# Mutating a minibinder against a DUF3303 domain-containing protein

The target is a DUF3303 domain-containing protein from the Terrabacteria group.

Target sequence: MLFHITHRHDESTCPLHDEELGNATFGTVLATLEANVDNVIGAWTDPAGHRVFFVVEASDATQILMGLWPIIPAGTADIVPVLDTAKMLAAREEKLKS

Starting binder: GDDDDDDDDDEKRRILTYMLRAAPRMAKLLGDFYERNGGSEEQAERDAEKLRAKFGAKIDAFLDSDGSDDLEEFLLSFAFA

Predicted starting complex, target first:
Amino acid sequence: MLFHITHRHDESTCPLHDEELGNATFGTVLATLEANVDNVIGAWTDPAGHRVFFVVEASDATQILMGLWPIIPAGTADIVPVLDTAKMLAAREEKLKS
Amino acid sequence: GDDDDDDDDDEKRRILTYMLRAAPRMAKLLGDFYERNGGSEEQAERDAEKLRAKFGAKIDAFLDSDGSDDLEEFLLSFAFA
Repeated sequence: MLFHITHRHDESTCPLHDEELGNATFGTVLATLEANVDNVIGAWTDPAGHRVFFVVEASDATQILMGLWPIIPAGTADIVPVLDTAKMLAAREEKLKS
Repeated sequence: GDDDDDDDDDEKRRILTYMLRAAPRMAKLLGDFYERNGGSEEQAERDAEKLRAKFGAKIDAFLDSDGSDDLEEFLLSFAFA
């Protein structure tokens, strides 16, 4: 199942002001995410907005939260199940044919 | 030679204080996810308890080790479930 993830923090909680904390958190989050989810499709950063975006394949939200744990203390994570748009449209086409 | 232990201890304390906030936040976010996406409240509570226990056990093990290991190595240990 595909999930779109938005992590958000703010300047007061941002770990990147501290080199050691930044290395321990954002420096490790991709490794922990890859170890806990089925696949990491992509990861992107909006530094000015203190947001990080992920798209992953996972079985449930627990896998995602265990993968994101290094950055969770800084803020929040919005985890949204999503569908591949091309696959959804193809499935809809198949259904309309029957 | 010199007493550099104080700098390492302060750094470990900052990172551990930061990490200790993870478990309750992860549990809250899991509950919020199930409520929004149609999961049962009972399932969310069970999964949140399992998450807290697993995460807390790793933190407790690190605290019992007196934090003598490399902090990066400890953090990477969470990549192996």

Every structure and outcome here comes from a predictive model and its scoring of the interface, with nothing measured at the bench.

## Step 1: L51I and A79S

Problem: What do L51I in the binder's second helix and A79S in its tail do to the starting design?

Solution: The pair is predicted to strengthen binding and becomes the reference for the next step. Leu51 lies against target Leu65 and Met66, whereas the branched Ile51 meets Thr62 and Met66. Ser79 gives up alanine's contact with target Thr32 and only grazes Ala35 and Asn36. Binder Met19 and Phe78 also reach target Pro70 and Met66, respectively. The gain may reflect this repacking, but neither mutation can be credited alone.

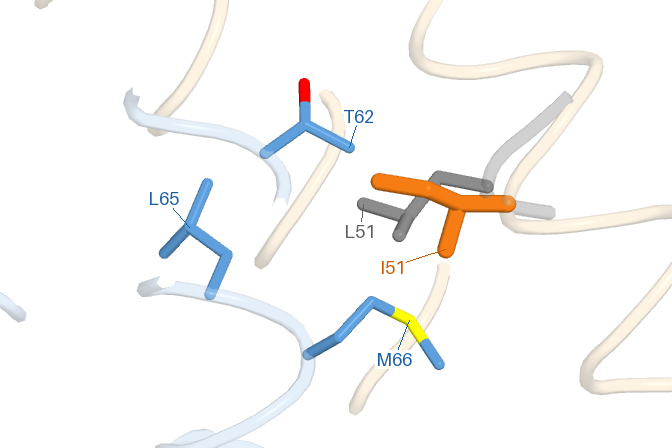
L51I beside target Thr62, Leu65 and Met66, with the old side chain gray, the new one orange and target residues blue. Each close-up shows one of several predicted models, with close polar atoms joined by dashes; only those that persist from model to model count as bonds in the text.

## Step 2: L29F

Problem: How does the binder respond to L29F in its first helix?

Solution: It is a poorer predicted binder, so the reference stands. Leu29 nestles among target Leu65, Ile72 and Ala77, while the Phe29 variant cannot be placed reliably. The ring keeps the hydrophobic character, but its shape may fit this patch less well.

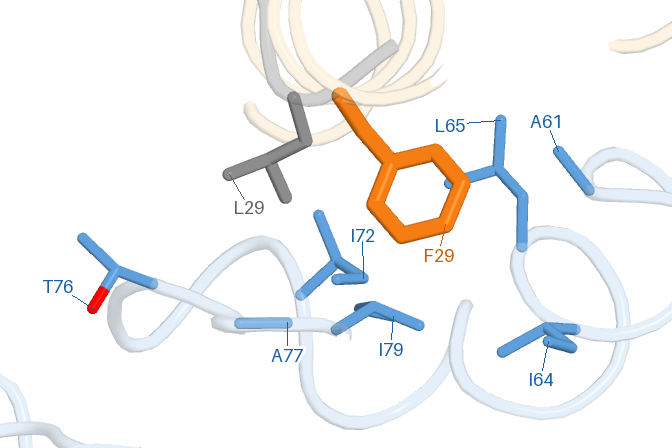
L29F with target Leu65, Ile72, Ala77 and their neighbors.

## Step 3: L30M and S79M

Problem: What follows from introducing two methionines, L30M and S79M?

Solution: Affinity is expected to fall sharply, and both are dropped. In the reference, Leu30 touches target Ala61 and Leu65, and Ser79 skims Ala35 and Asn36. The mutant's position on the target is uncertain, so contacts cannot show which methionine costs more.

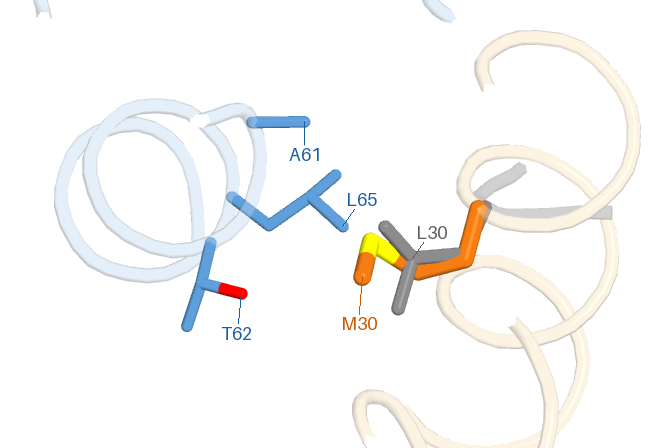
L30M near target Ala61, Thr62 and Leu65.

## Step 4: L75F

Problem: What is the effect of L75F in the binder's third helix?

Solution: The mutation is predicted to be beneficial, and this design becomes the reference. Leu75 reaches only target Trp69. Phe75 spreads across Ala24, Thr25, Trp69 and Pro70, and its backbone hydrogen-bonds to Trp69. Binder Leu71 also gains target Glu20 and Leu21, while the hydrogen bond from binder Tyr18 moves from the target backbone at Ala74 to Pro70. The broad ring probably covers this largely nonpolar surface more fully.

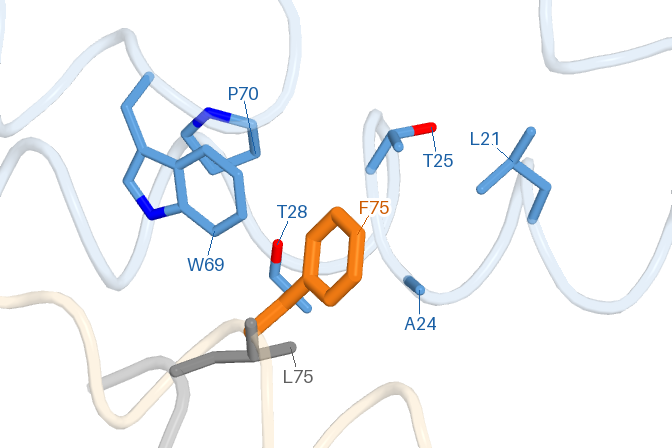
L75F among target Ala24, Thr25, Trp69 and Pro70.

## Step 5: A22I and L29F

Problem: How do A22I and L29F, both in the first helix, fare together?

Solution: The design is far inferior by the score and is set aside. Ile22 adds target Trp69 to alanine's contact with Pro73. Phe29 keeps target Leu65 and Ala77 but loses Ile72, and binder Phe33 leaves target Pro81. The added bulk may keep the helix from seating properly. L29F alone cost less, which hints that Ile22 contributes, although the reference has since changed.

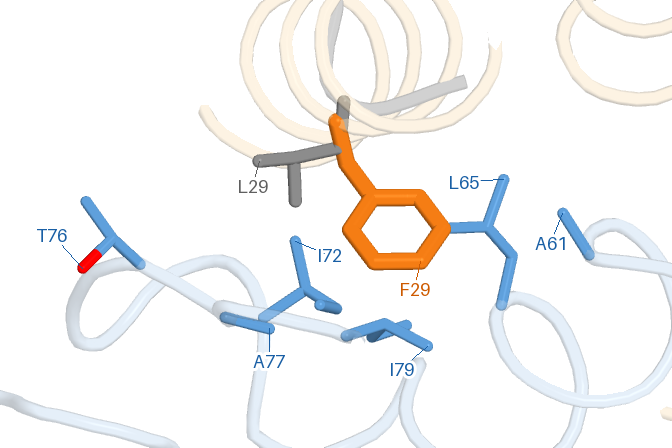
L29F alongside target Leu65, Ile72 and Ala77.

## Step 6: Y18H and L29E

Problem: What happens with Y18H and L29E in the first helix?

Solution: They are predicted to weaken binding greatly and are not kept. Tyr18 spans target Pro15, Leu21, Thr25, Pro73 and Ala74 and hydrogen-bonds to the Pro70 backbone. Histidine has less reach, and glutamate brings a charge to the hydrophobic patch that Leu29 occupies. Either could be costly, but the model offers no dependable complex to check.

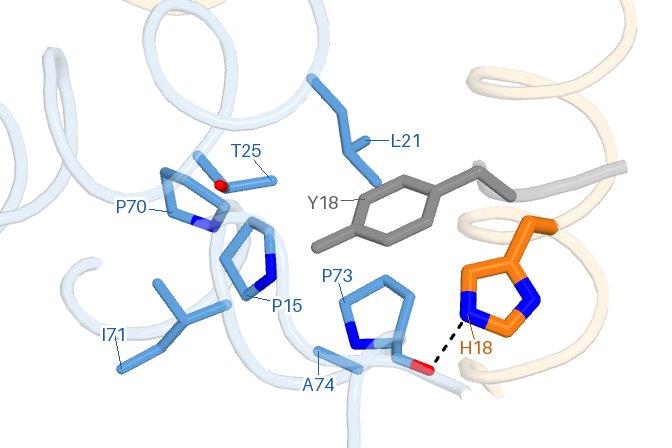
Y18H with target Pro15, Leu21, Thr25, Pro70, Pro73 and Ala74.

## Step 7: F33L and F75Y

Problem: What comes of replacing two phenylalanines through F33L and F75Y?

Solution: The result is a much poorer predicted binder with an uncertain placement, and the reference stays. Phe33 covers target Phe3, Ala61, Ile79 and Pro81, a span leucine may be too small for. Tyr75 adds a hydroxyl that could lack a partner near target Trp69 and Pro70. The two effects cannot be separated.

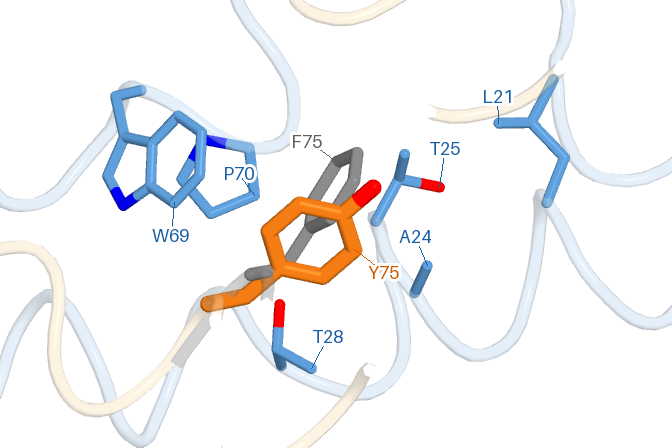
F75Y near target Ala24, Thr25, Trp69 and Pro70.

## Step 8: R25D and F75V

Problem: How do R25D in the first helix and F75V in the third affect the design?

Solution: Together they are predicted to be strongly deleterious, so neither carries forward. Arg25 lies along target Ile72 and Pro73 and hydrogen-bonds to the backbone of Pro73 and Gly75. Aspartate is short and cannot donate such bonds, while valine offers much less surface than Phe75. These explanations are chemical inference, since no trustworthy arrangement emerges.

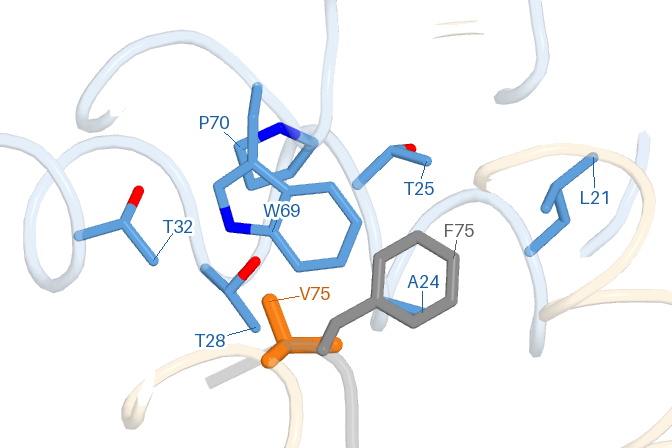
F75V beside target Ala24, Thr25, Trp69 and Pro70.

## Step 9: E72D and F75N

Problem: What results from E72D and F75N, a turn apart in the third helix?

Solution: The pair is expected to reduce affinity substantially and is discarded. Glu72 rests against target Thr28, but the shorter Asp72 finds no lasting partner. Asn75 hydrogen-bonds to the backbone of target Ala24 yet loses all of the ring's packing. Binder Leu71 and Leu76 lose contacts too, suggesting that the new bond cannot make up for a loosened helix.

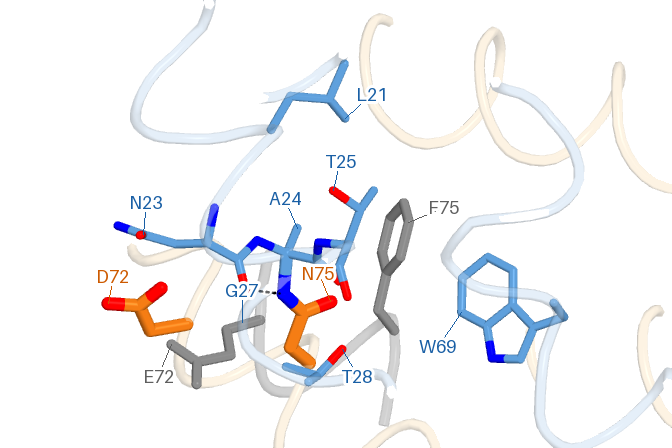
F75N and E72D with target Ala24, Thr25, Thr28 and Trp69.

## Step 10: A81Q

Problem: What does A81Q do at the binder's C-terminus?

Solution: It is predicted to be neutral, and the reference keeps alanine. Both side chains merely brush target Ala35 and Asn36, so the extra length and amide seem to find little use. Binder Ile51 loses target Thr62 with no evident cost.

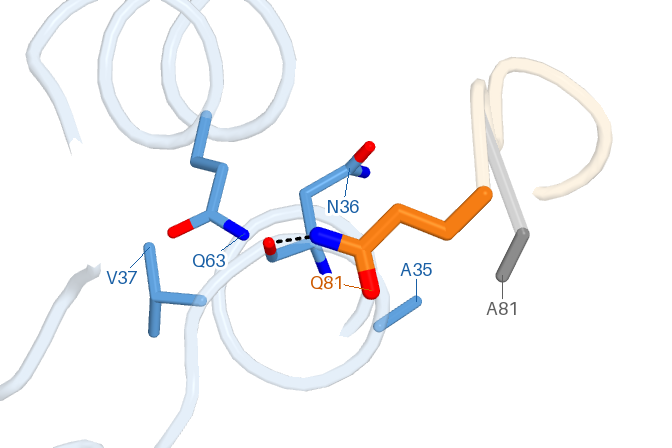
A81Q next to target Ala35 and Asn36.

## Step 11: Y34N and F55M

Problem: How does the design fare with Y34N in the first helix and F55M in the second?

Solution: It is superior by the score and becomes the reference. Neither Tyr34 nor Asn34 makes consistent contact with the target. Met55 leans on target Trp69 as Phe55 does, and binder Ile51 loses Thr62. Flexible methionine might settle more easily against the tryptophan, but the contacts do not explain the gain or assign it to either mutation.

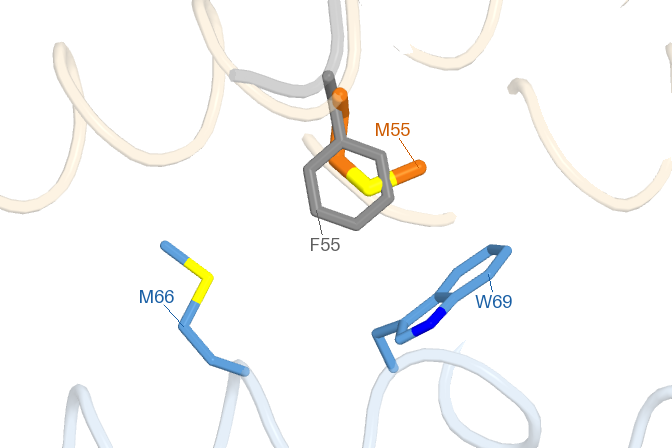
F55M beside target Met66 and Trp69.

## Step 12: L71Y

Problem: What is the effect of L71Y in the third helix?

Solution: Predicted binding is essentially unchanged, and Leu71 stays. Leucine touches target Glu20, Leu21 and Ala24, whereas tyrosine only skims Ala24. Meanwhile binder Phe75 gains target Thr28, and Phe78 loses Met66. Either these shifts balance or the leucine's contacts matter little.

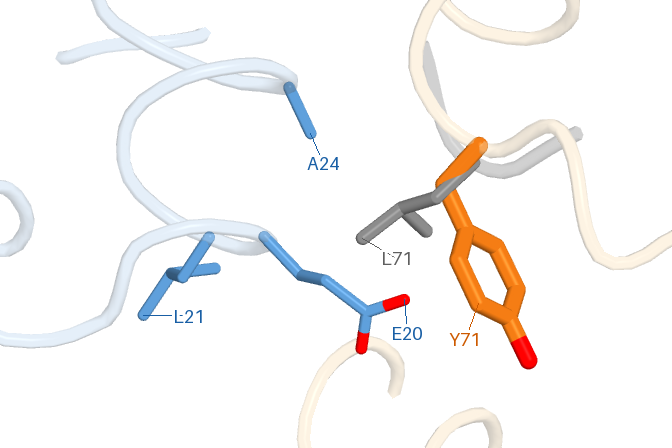
L71Y near target Glu20, Leu21 and Ala24.

## Step 13: A22E

Problem: How does the first helix respond to A22E?

Solution: The mutant is a far poorer predicted binder and is not retained. Ala22 sits against target Pro73, and with glutamate the model cannot settle on a complex. A larger, charged group probably suits this close, nonpolar spot badly. A preference for a small residue would also fit the A22I result.

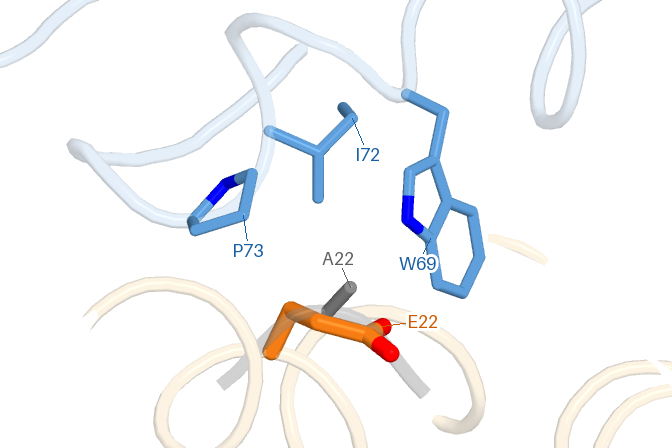
A22E with target Trp69, Ile72 and Pro73.

## Step 14: I15L and L30M

Problem: What do the conservative mutations I15L and L30M do together?

Solution: They are predicted to weaken binding, leaving the reference in place. Leu15 loses isoleucine's faint contact with target Leu21, while Met30 meets Leu65 much as leucine does. Binder Arg14 gains a salt bridge to target Glu20, but Arg25 loses its hydrogen bond to target Gly75, and binder Arg21 and Met26 lose Pro73 and Met66, respectively. Small shifts along the helix may explain the decline.

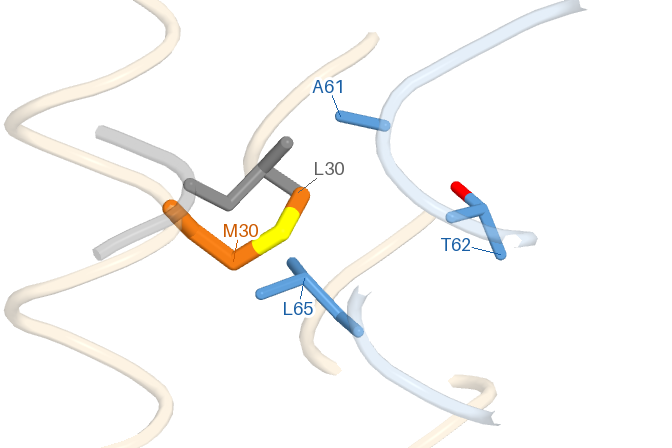
L30M alongside target Ala61, Thr62 and Leu65.

## Step 15: Y18D and M19L

Problem: What follows from the adjacent mutations Y18D and M19L?

Solution: A large loss of affinity is expected, and both are dropped. Aspartate replaces the broad Tyr18 ring with a short, charged group, unlikely to stretch from target Leu21 to Pro73. Leucine alters the side chain that meets target Trp69. Asp18 is the more drastic change, but the mutant's placement is too doubtful to apportion the loss.

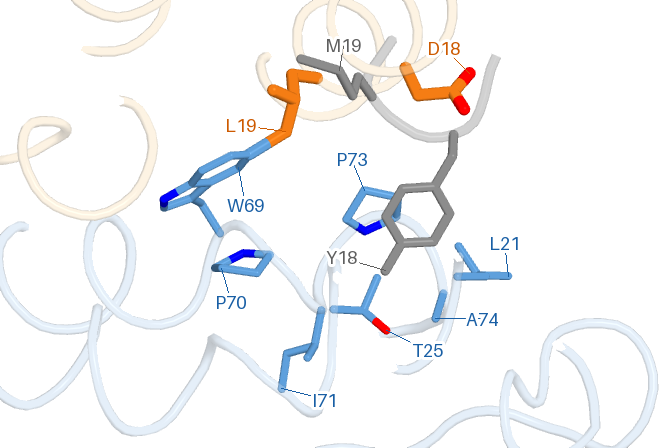
Y18D and M19L with target Leu21, Thr25, Trp69, Pro70 and Pro73.

## Step 16: L30M and F33I

Problem: How do L30M and F33I, a helical turn apart, fare?

Solution: This design is markedly inferior by the score and goes no further. Met30 keeps target Leu65 and adds Thr62. Ile33 keeps target Ala61 and Ile79 and adds Leu65, but no longer reaches Phe3 or Pro81 on the strands. Losing the ring's reach plausibly matters, as it may with F33L, though Met30 could share the cost.

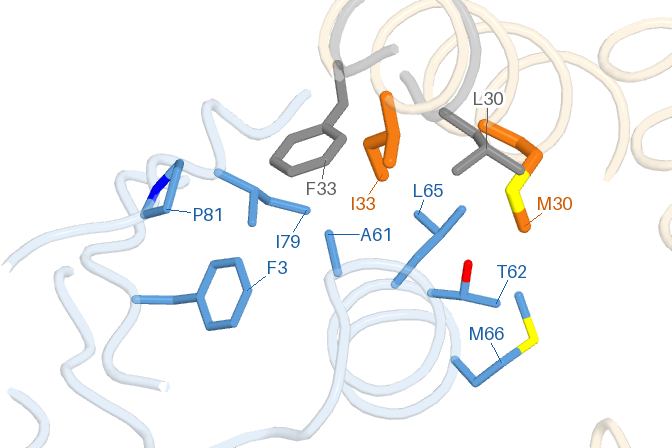
F33I and L30M among target Phe3, Ala61, Thr62, Leu65, Ile79 and Pro81.

## Step 17: K58S and F75W

Problem: What happens with K58S in the second helix and F75W in the third?

Solution: The combination is predicted to be highly deleterious, with no reliable complex, so the reference holds. Lys58 only grazes target Trp69, whereas Phe75 is closely engaged with it. Tryptophan may be too bulky for that site, although an effect of Ser58 cannot be excluded.

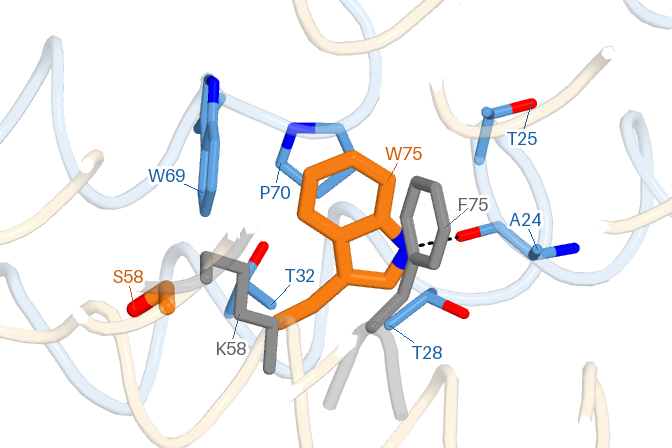
F75W near target Ala24, Thr25, Trp69 and Pro70.

## Step 18: E11R and A48K

Problem: What do E11R in the first helix and A48K in the second do?

Solution: They are expected to enhance affinity, and the design becomes the reference. Glu11 sits near the like charges of target Asp18 and Glu20, while Arg11 lies against Glu20 and forms a salt bridge with it. Position 48 has no persistent target contact with either residue. Turning repulsion into attraction is the likely explanation, though neither mutation is tested alone.

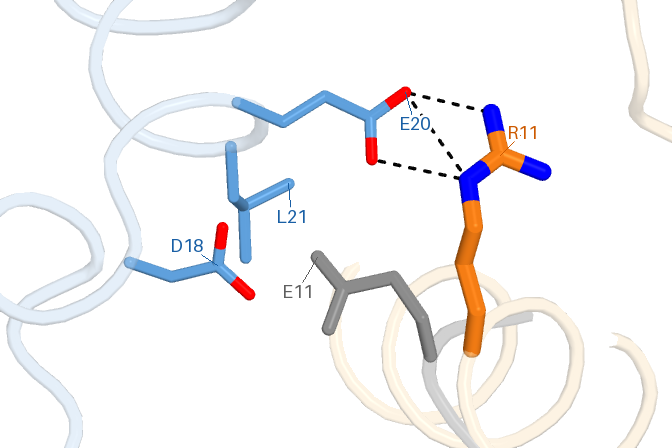
E11R beside target Asp18, Glu20 and Leu21.

## Step 19: M26K and F75L

Problem: How does the binder respond to M26K combined with F75L?

Solution: Binding is predicted to weaken severely, and the reference stands. Met26 lies among target Leu65, Met66, Trp69 and Ile72, a hydrophobic setting ill suited to lysine's charge. Leu75 reverses the gain of step 4. Earlier designs with Leu75 could be placed on the target and this one cannot, which casts suspicion on Lys26.

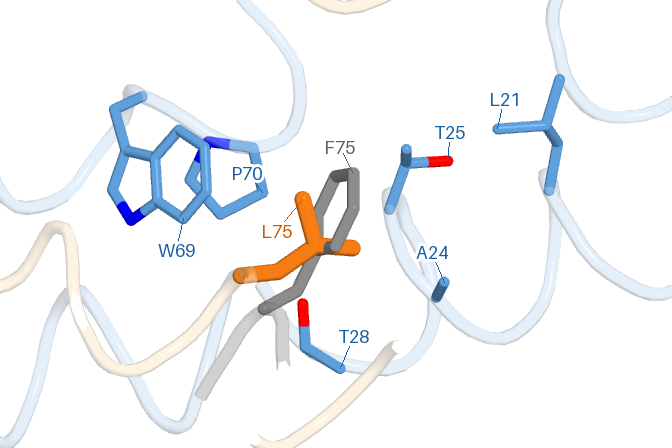
F75L with target Ala24, Thr25, Trp69 and Pro70.

## The final design

The best design is that of step 18, carrying E11R, Y34N, A48K, L51I, F55M, L75F and A79S. It is a far better predicted binder than the start, and its interface is modelled with confidence.

Final binder: GDDDDDDDDDRKRRILTYMLRAAPRMAKLLGDFNERNGGSEEQAERDKEKIRAKMGAKIDAFLDSDGSDDLEEFFLSFSFA

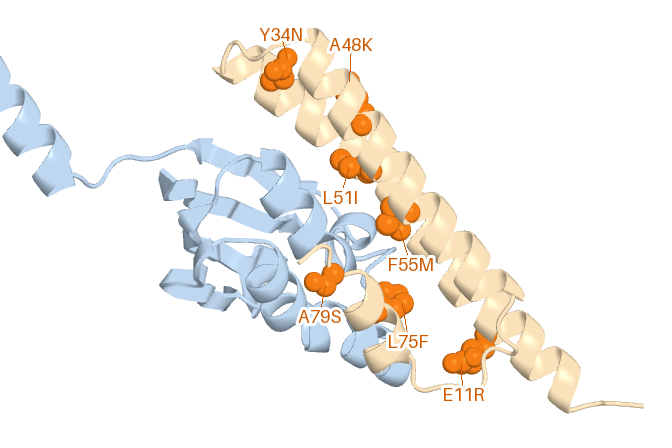
The final complex, with the target pale blue, the binder pale orange and side chains that differ from the start shown as orange spheres.

## What this target wants from a binder

The predictions favor closely fitted hydrophobic side chains along the binder's first helix: small Ala22 against target Pro73, Met26 and Leu29 around target Leu65 and Ile72, Leu30 beside Leu65, and a ring at 33 reaching target Phe3 and Pro81. Binder Tyr18 and Arg25 combine packing with hydrogen bonds to the target backbone between Pro70 and Gly75.

Target Trp69 gathers nonpolar side chains from all three binder helices, including Met19, Met55, Phe75 and Phe78. Phenylalanine at 75 is the only gain traced to a single mutation. Near target Asp18 and Glu20, the predictions favor positive charge, supplied by binder Arg14 and Arg11. Binder positions 71 and 81 appear more tolerant.

The predictions disfavor glutamate at 22 and phenylalanine at 29. With less certainty, because the evidence comes from paired mutations, they also argue against charge at 26 or 29, methionine at 30, shorter side chains at 18, 25 or 33, and any of the tested replacements for Phe75.